Designing a minibinder against a putative Rhodobacterales antitoxin

The starting design is an 89-residue helical minibinder that lays its third helix and a long loop across the target, a putative toxin-antitoxin system antitoxin component from Rhodobacterales (possibly a single domain of it). All structures and binding changes here are computer predictions, not laboratory observations.

Target sequence: MLQPIPMTPAAPARPDLTPGESAAAARAVVNLFRLWGLDDAEARACLGGLPARTWARWKTGATGRIDRDLATRLSLFLGIHKALRGLFGTDSERVYGWMRRPNAAFGGRSALAMVTEGQMLDLYRLRHYLDAERAG

Starting design: SLKEILNDPKIEAKVIKEIIKVVKERKKKTKNKKIKEKLKIFIEDLKLAKKRIEREGKADIQYFADLSAEPDVEDYFELMEKIYKKLKK

The two are predicted to dock like this:
């Protein structure tokens, strides 16, 4: 039995990032994962198993070239953050803390536990879930 | 409200333009070298976000500017709301 892929009726187009945007996105995701409380192994898993040396370089601000899969993951994580800001506005504690809270929609797991498995499908599922919550 | 800003690319870009002015003035007054460097990066990211919004309307990627305003530098969305209220006068 095939499970449906998460429905994103207006799935974001693949990002076409300038070098400056790619660097900014990578720096931002480093900060986001720190604010979510991820350790290095969890952060690398979220990014599809990013090599440890690459992650270490990103933490220093040296991002280098970012391939299409990685750019897509960065865009999805920034989109998740955007959706959380839409829900909670200036309440930063809720914005960053929501990811760790158990959620019945995810079978009692947190959104963070779900995305640290490193599967792109789960990032789309989470983004879709949050977009539906914003719409009402 | 913040929802009004984030759902209208023209409003968002206009608010970001004013945020850039405020942050540039804060950077000039800041003596702490570490905070000054963080403010420089924040300004650069705000400019990139504004440019992206103007070019493409809505995109997820421009939210890097919020994350560039680390908690010890600036509360980005509180500043957005404050500036928007001023602009509506």

On binder helix 3, D45 forms a salt bridge with target R27, while R52 and R55 pair with target E21. In the loop, I61, F64 and L67 cover a largely nonpolar target surface that includes A25, L32 and L78, while D60 and D66 meet positive charges. On helix 4, F77 and E78 rest on target R85 and T90.

Each round alters the current lead, the best design so far. Substitutions always name binder residues.

Problem 1. Binder D45 pairs with target R27, and E81 grazes target T90. Tell me what D45E/E81Y does to predicted affinity.

Solution. It lowers it, in the prediction. E45 keeps the salt bridge and touches target A24, Y81 finds no lasting partner, and binder P71 leaves target L35. Either substitution could be responsible, and the starting design stays.

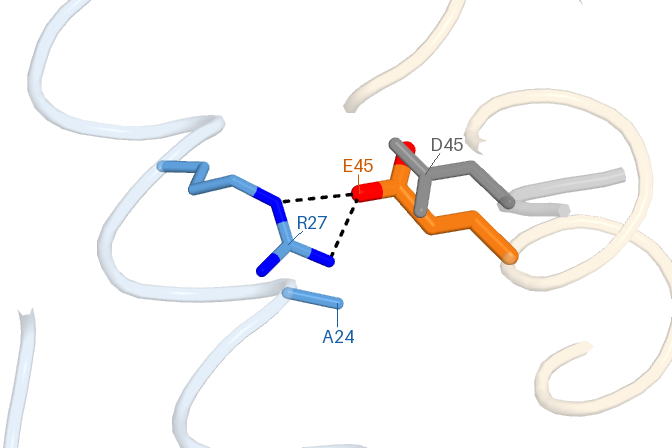
D45E beside target A24 and R27, with the old side chain gray, the new one orange and target residues blue. Only one of the repeated predictions is pictured each time, with dashes for its possible hydrogen bonds; the text follows the consensus of the predictions, so the two can differ.

Problem 2. Binder A59 brushes target K82, and E70 brushes target N31 and R34. Would you kindly say whether A59S/E70D binds more tightly or more loosely than the current lead?

Solution. Neither; it is predicted to bind about as well, and is not kept. S59 still brushes K82, while D70 and binder P71 lose contact. These contacts probably contribute little.

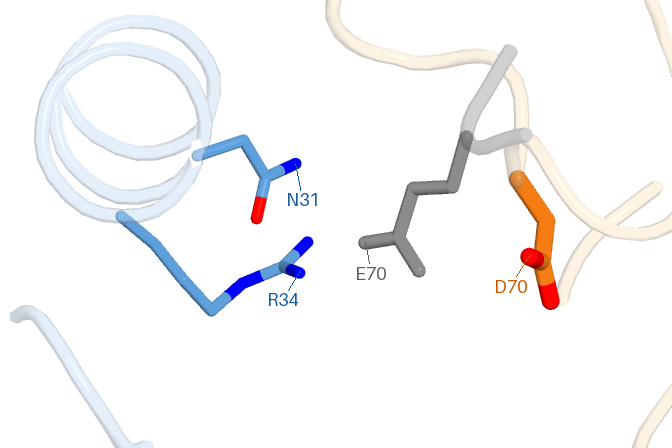
E70D with target N31 and R34.

Problem 3. Binder D45 and R55 form salt bridges with target R27 and E21. Would D45I/R55Y bind more weakly than the current lead, or more strongly?

Solution. More weakly, the model predicts. I45 only grazes target A24, Y55 has no stable contact, and the binder shifts. Losing the charge pairs is the likely cost, though their shares are unclear.

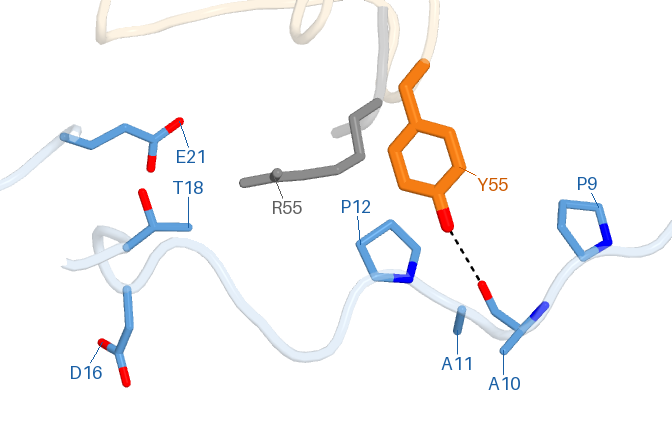
R55Y with target residues including D16, T18 and E21.

Problem 4. Binder D45 pairs with target R27, and D60 with target K82 and R127. Tell me what D45W/D60Y does to affinity.

Solution. It lowers predicted affinity sharply. W45 lies on target A24, and Y60 on target L78, G79 and K82. Their salt bridges are gone, as is that of binder R55, and aromatic packing apparently cannot compensate.

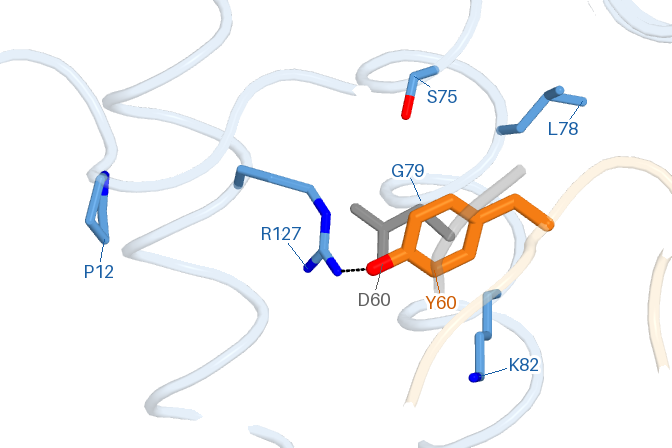
D60Y with target L78, G79, K82 and R127.

Problem 5. Binder L67 lies against target A28, L32 and H81, and F77 against target R85. Please tell me whether L67F/F77Y binds more tightly or more loosely.

Solution. More tightly, as modelled, and it becomes the current lead. The binder shifts: F67 has no lasting contact, Y77 adds target H81, and binder L6 and E12 reach target K82, the latter through a salt bridge. The gain may come from this new seating as much as from either side chain.

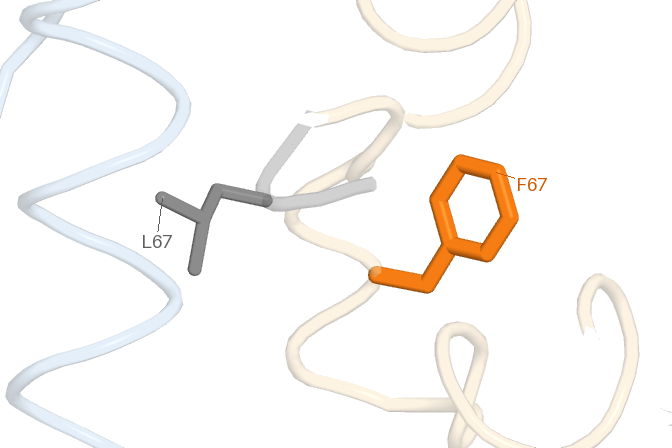
L67F, with the old binder laid onto the new pose and no target residue near enough to draw.

Problem 6. Binder I61 now only grazes target L78, and D66 target N31. Would I61M/D66E bind more weakly or more strongly?

Solution. More weakly, by prediction. Yet M61 meets target L17, S75 and L78, E66 bonds to target H81 and R85, and binder F67 reaches target L32 and L35. These added contacts do not explain the decline.

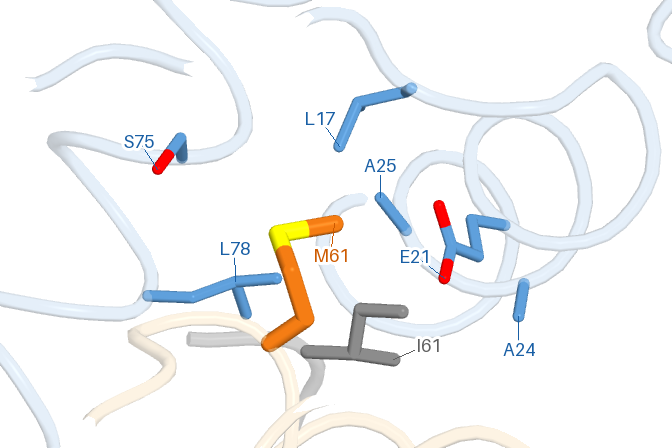
I61M with target L17, S75 and L78.

Problem 7. Binder E12 pairs with target K82, while R52 pairs with target E21 and hydrogen-bonds to the backbone of target D16. What does E12G/R52M do to affinity?

Solution. It lowers computed affinity greatly, and the binder can no longer be placed reliably. Neither new residue can form a salt bridge, and glycine may also loosen helix 2.

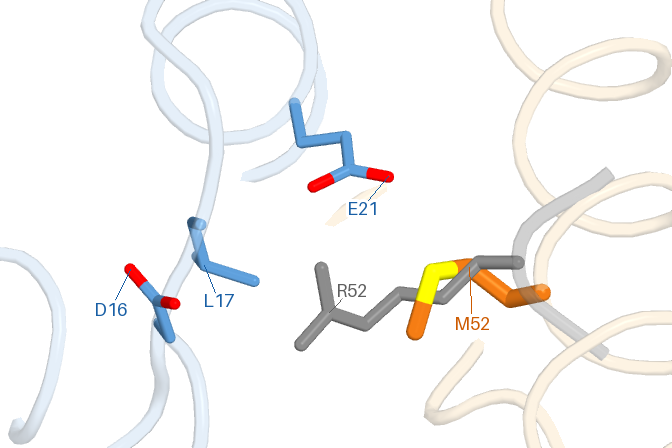
R52M laid onto the earlier pose, with target D16, L17 and E21.

Problem 8. Binder L6 rests on target K82 and R85, and E78 on target T90. Could you say whether L6W/E78Q binds more tightly or more loosely?

Solution. Neither; predicted binding is similar, so the current lead stands. Both positions keep their partners, and binder K3 gains a hydrogen bond to the backbone of target R134. Glutamine probably suffices because T90 has no charge to match.

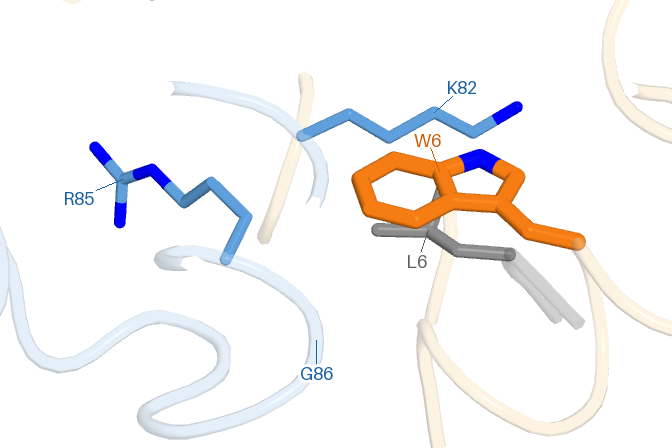
L6W with target K82, R85 and G86.

Problem 9. Binder R52 engages target D16, L17 and E21, while D66 skims target N31. Would R52E/D66A bind more weakly or more strongly?

Solution. Weaker binding is expected. The binder shifts, and E52 pairs with target R14 but sits close to the likewise negative E21. That repulsion, replacing an attraction, is a plausible cause.

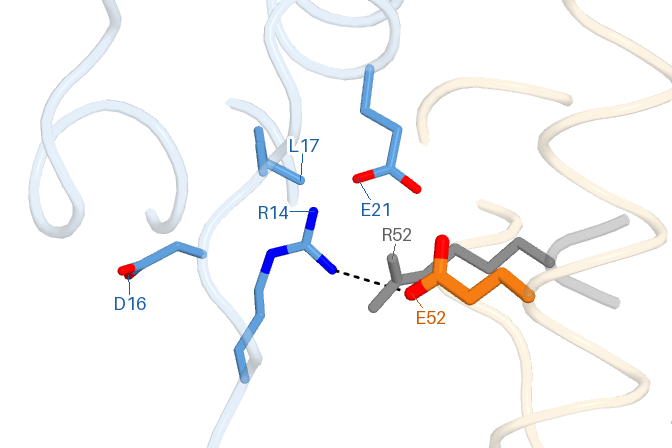
R52E with target R14, D16, L17 and E21.

Problem 10. Binder D45 and D60 pair with target R27 and R127, while A65 and E74 have no regular partners. Tell me what D45K/D60P/A65G/E74Y does to affinity.

Solution. It lowers predicted affinity steeply, leaving no trustworthy bound structure. K45 may repel R27, and proline and glycine may reshape the loop, but these effects cannot be separated.

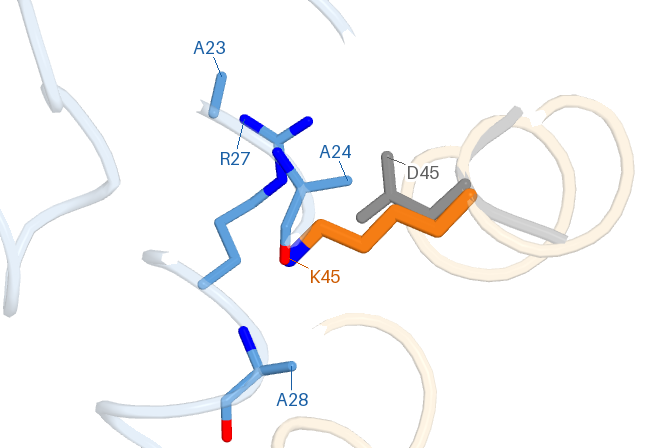
D45K laid onto the earlier pose, with target A23, A24, R27 and A28.

Problem 11. Binder I61 brushes target L78, and E74 holds no contact. Would you kindly say whether I61N/E74Q binds more tightly or more loosely?

Solution. Neither, as computed, and it is set aside. N61 grazes target P15 and Q74 stays free. Binder Q62 gains target K82, and Y63 gains target E21 and A24, so the loop may compensate by rearranging.

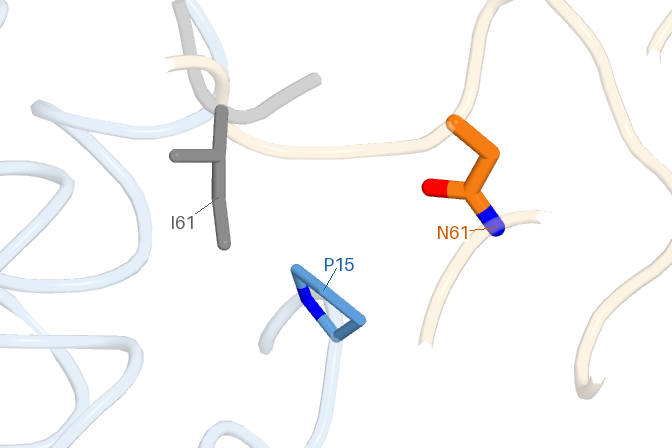
I61N near target P15, with the old binder laid onto the new pose.

Problem 12. Binder R55 pairs with target E21, and D66 skims target N31. Would R55A/D66T bind more weakly or more strongly?

Solution. Probably neither; the predictions are roughly equal, and the current lead stays. Neither new residue holds a contact, and binder R52 loses some packing. R55 seems dispensable, perhaps because R52 still supplies a salt bridge to E21.

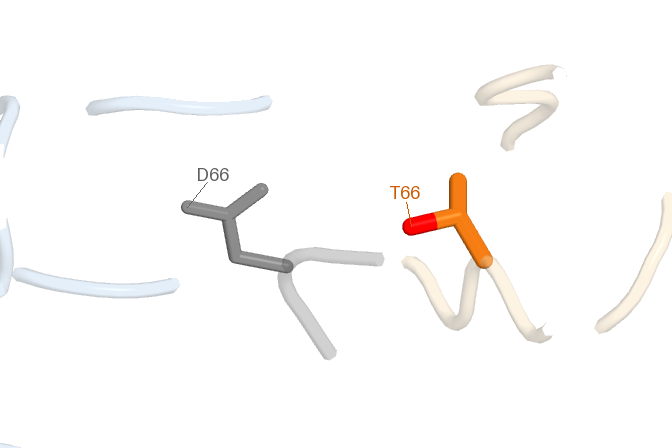
D66T, with the old binder laid onto the new pose and no target residue near enough to draw.

Problem 13. Binder D60 pairs with target R127, and Q62 grazes target L78. What does D60Y/Q62T do to affinity?

Solution. It leaves predicted affinity about unchanged, and is not adopted. Y60 only brushes target P12 and R127, T62 leans on target K82, and binder I61 and Y63 reach target P15 and L17. New packing may offset the lost salt bridge.

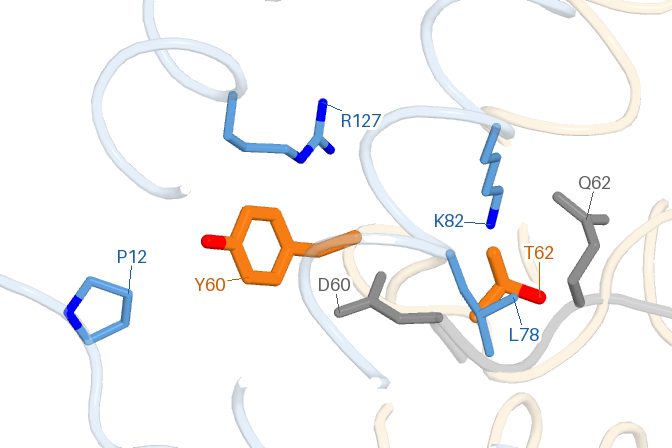
Q62T and D60Y with target P12, L78, K82 and R127, the old binder laid onto the new pose.

Problem 14. Binder K58 and V73 lack stable contacts, while I61 and Q62 skim target L78. Please tell me whether K58Y/I61P/Q62N/V73D binds more tightly or more loosely.

Solution. More tightly, by prediction, making it the current lead. In a shifted pose, Y58 lies against target R14 and K82 and hydrogen-bonds to target R127. P61 meets target L78 and K82, N62 meets target A24, and D73 stays free. Binder F64 also gains target L32. A closer-fitting loop probably helps, though no single substitution can take the credit.

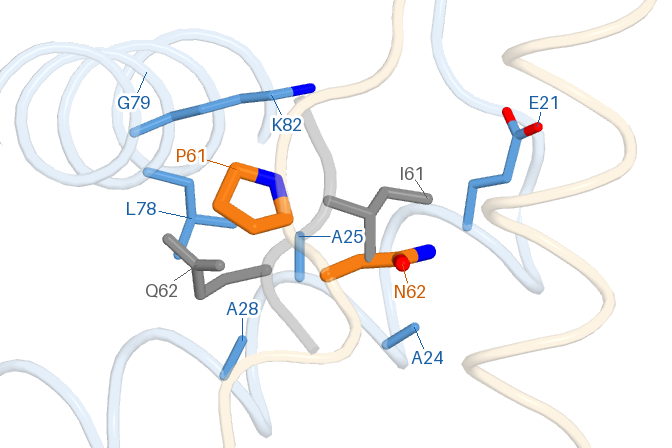
I61P and Q62N with target residues including A24, L78 and K82.

Problem 15. Binder L48 covers target G20, and F64 sits against target L32, L35 and H81. Would L48K/F64Y bind more weakly or more strongly?

Solution. More weakly, as modelled. Y64 keeps those partners, adds target N31 and hydrogen-bonds to target Y96. K48 still covers G20 but brings positive charge near target R27. That repulsion, or the cost of burying a hydroxyl, may outweigh the gains.

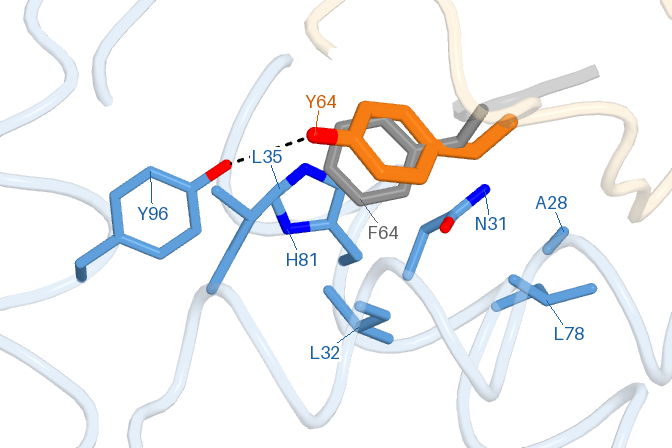
F64Y with target N31, L32, L35, H81 and Y96.

Problem 16. Binder N62 touches target A24, and F64 touches target L32, L35 and H81. Tell me what N62L/F64A does to affinity.

Solution. It leaves computed affinity much the same, so the current lead remains. A64 merely grazes target A28 and N31, while L62 settles on target E21 and A25. The leucine's packing may balance the loss of the ring.

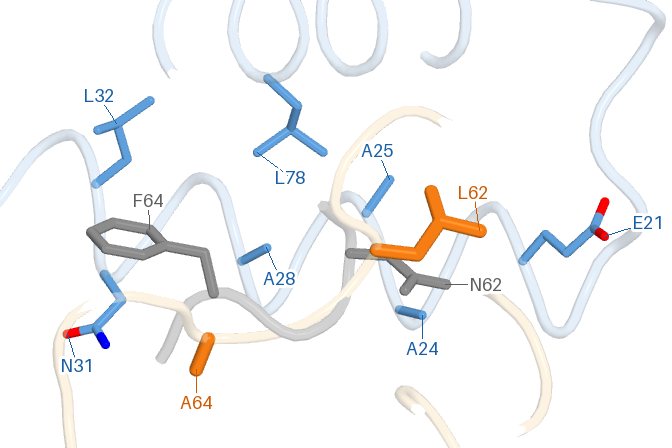
N62L and F64A with target E21, A24, A25, A28, N31 and L32.

Problem 17. Binder E56 rests on target P15, and P61 on target L78 and K82. Could you say whether E56A/P61I binds more tightly or more loosely?

Solution. More tightly in the prediction, and both substitutions carry forward. A56 holds no contact, while I61 fits against target S75 and L78. Binder D60 gains a salt bridge to target R14, and N62 and Y63 reach target K82 and E21, although Y58 loses its hydrogen bond. Removing proline may let the loop settle better, but E56A could also contribute.

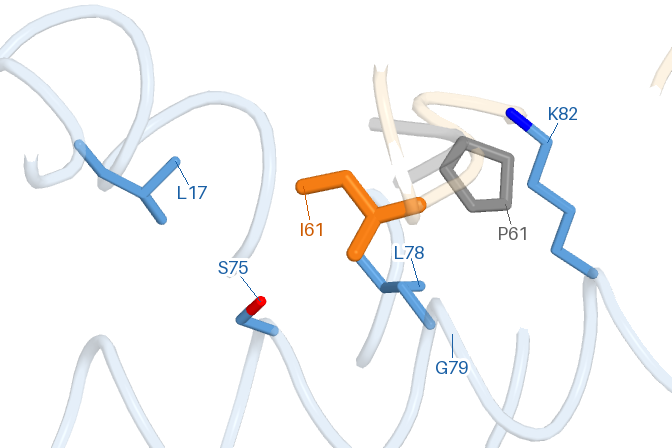
P61I with target L17, S75, L78, G79 and K82.

Problem 18. Binder D45 touches target A24 and pairs with target R27, while N62 leans on target K82. Would D45I/N62V bind more weakly or more strongly?

Solution. Far more weakly, the model predicts. I45 retains only A24, V62 has no lasting partner, and binder I61 leaves target S75 and L78. The missing salt bridge and the disturbed loop probably both matter.

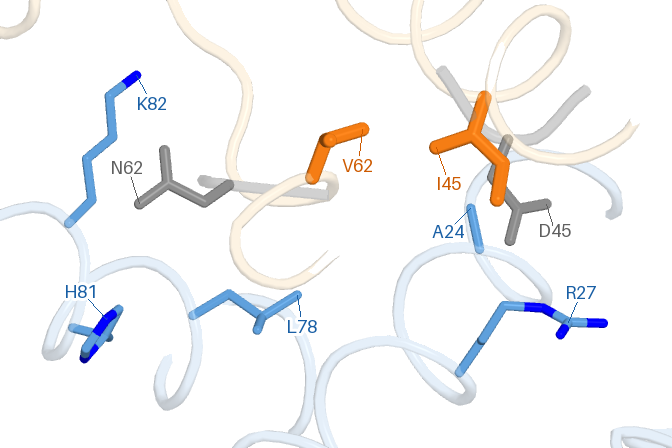
N62V and D45I with target A24, R27, L78, H81 and K82.

Problem 19. Binder Y77 lies against target H81 and R85 and hydrogen-bonds to H81, while M80 has no regular target partner. What does Y77F/M80A do to affinity?

Solution. It lowers predicted affinity. F77 keeps R85 but loses H81, A80 remains out of contact, and the loop's contacts rearrange. The missing hydroxyl is a likely cause, though alanine might also weaken the binder's own packing.

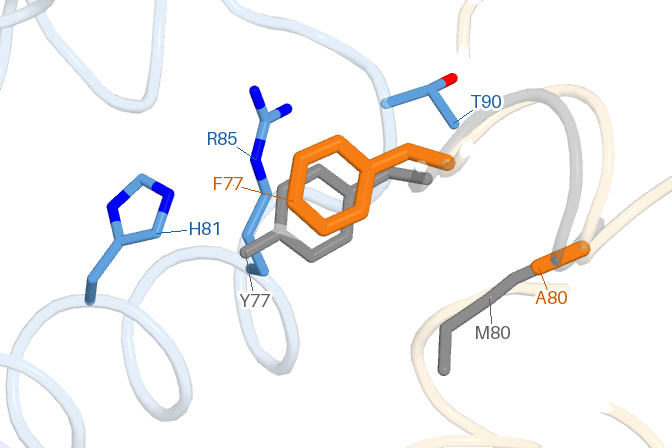
Y77F and M80A with target H81, R85 and T90.

The best design overall comes from round 17. It carries E56A/K58Y/Q62N/L67F/V73D/F77Y, with position 61 back at isoleucine. It is predicted to bind far better than the starting design, and its interface is modelled with confidence.

Final design: SLKEILNDPKIEAKVIKEIIKVVKERKKKTKNKKIKEKLKIFIEDLKLAKKRIERAGYADINYFADFSAEPDDEDYYELMEKIYKKLKK

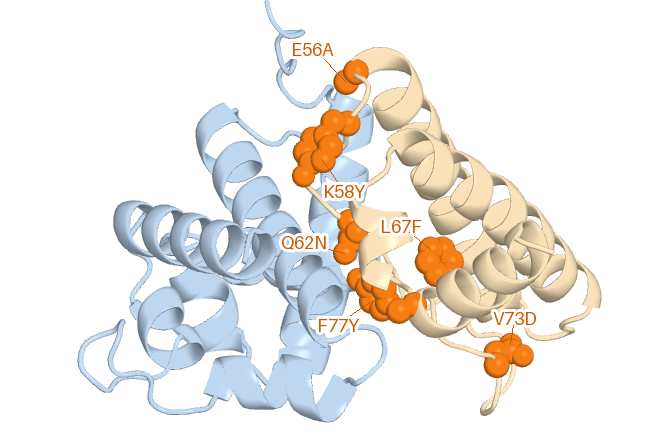
The final complex, with the target pale blue, the binder pale orange and side chains that differ from the start as orange spheres.

The predictions favor matched charges on binder helix 3: aspartate at 45 facing target R27, and arginine at 52 facing target E21. Every variant altering either fares worse, even with glutamate at 45, although other substitutions always come along. Binder E12 adds a salt bridge to target K82, while those of binder R55 and D60 appear more replaceable.

In the loop, the favored arrangement puts Y58 on target R14, I61 on target S75 and L78, Y63 on target E21, A24 and A25, and F64 on the target's patch of L32, L35 and L78. Aromatic and nonpolar side chains suit this stretch, but it seems to act as a unit, since some variants lose I61 or F64 without a predicted penalty. At binder position 77, the predictions favor tyrosine, which can both lie against target R85 and hydrogen-bond to target H81.

They argue against placing positive charge near target R27 or negative charge near target E21, and against trading the salt bridges at 45 and 52 for hydrophobic bulk. Extra contacts alone are no assurance of tighter predicted binding.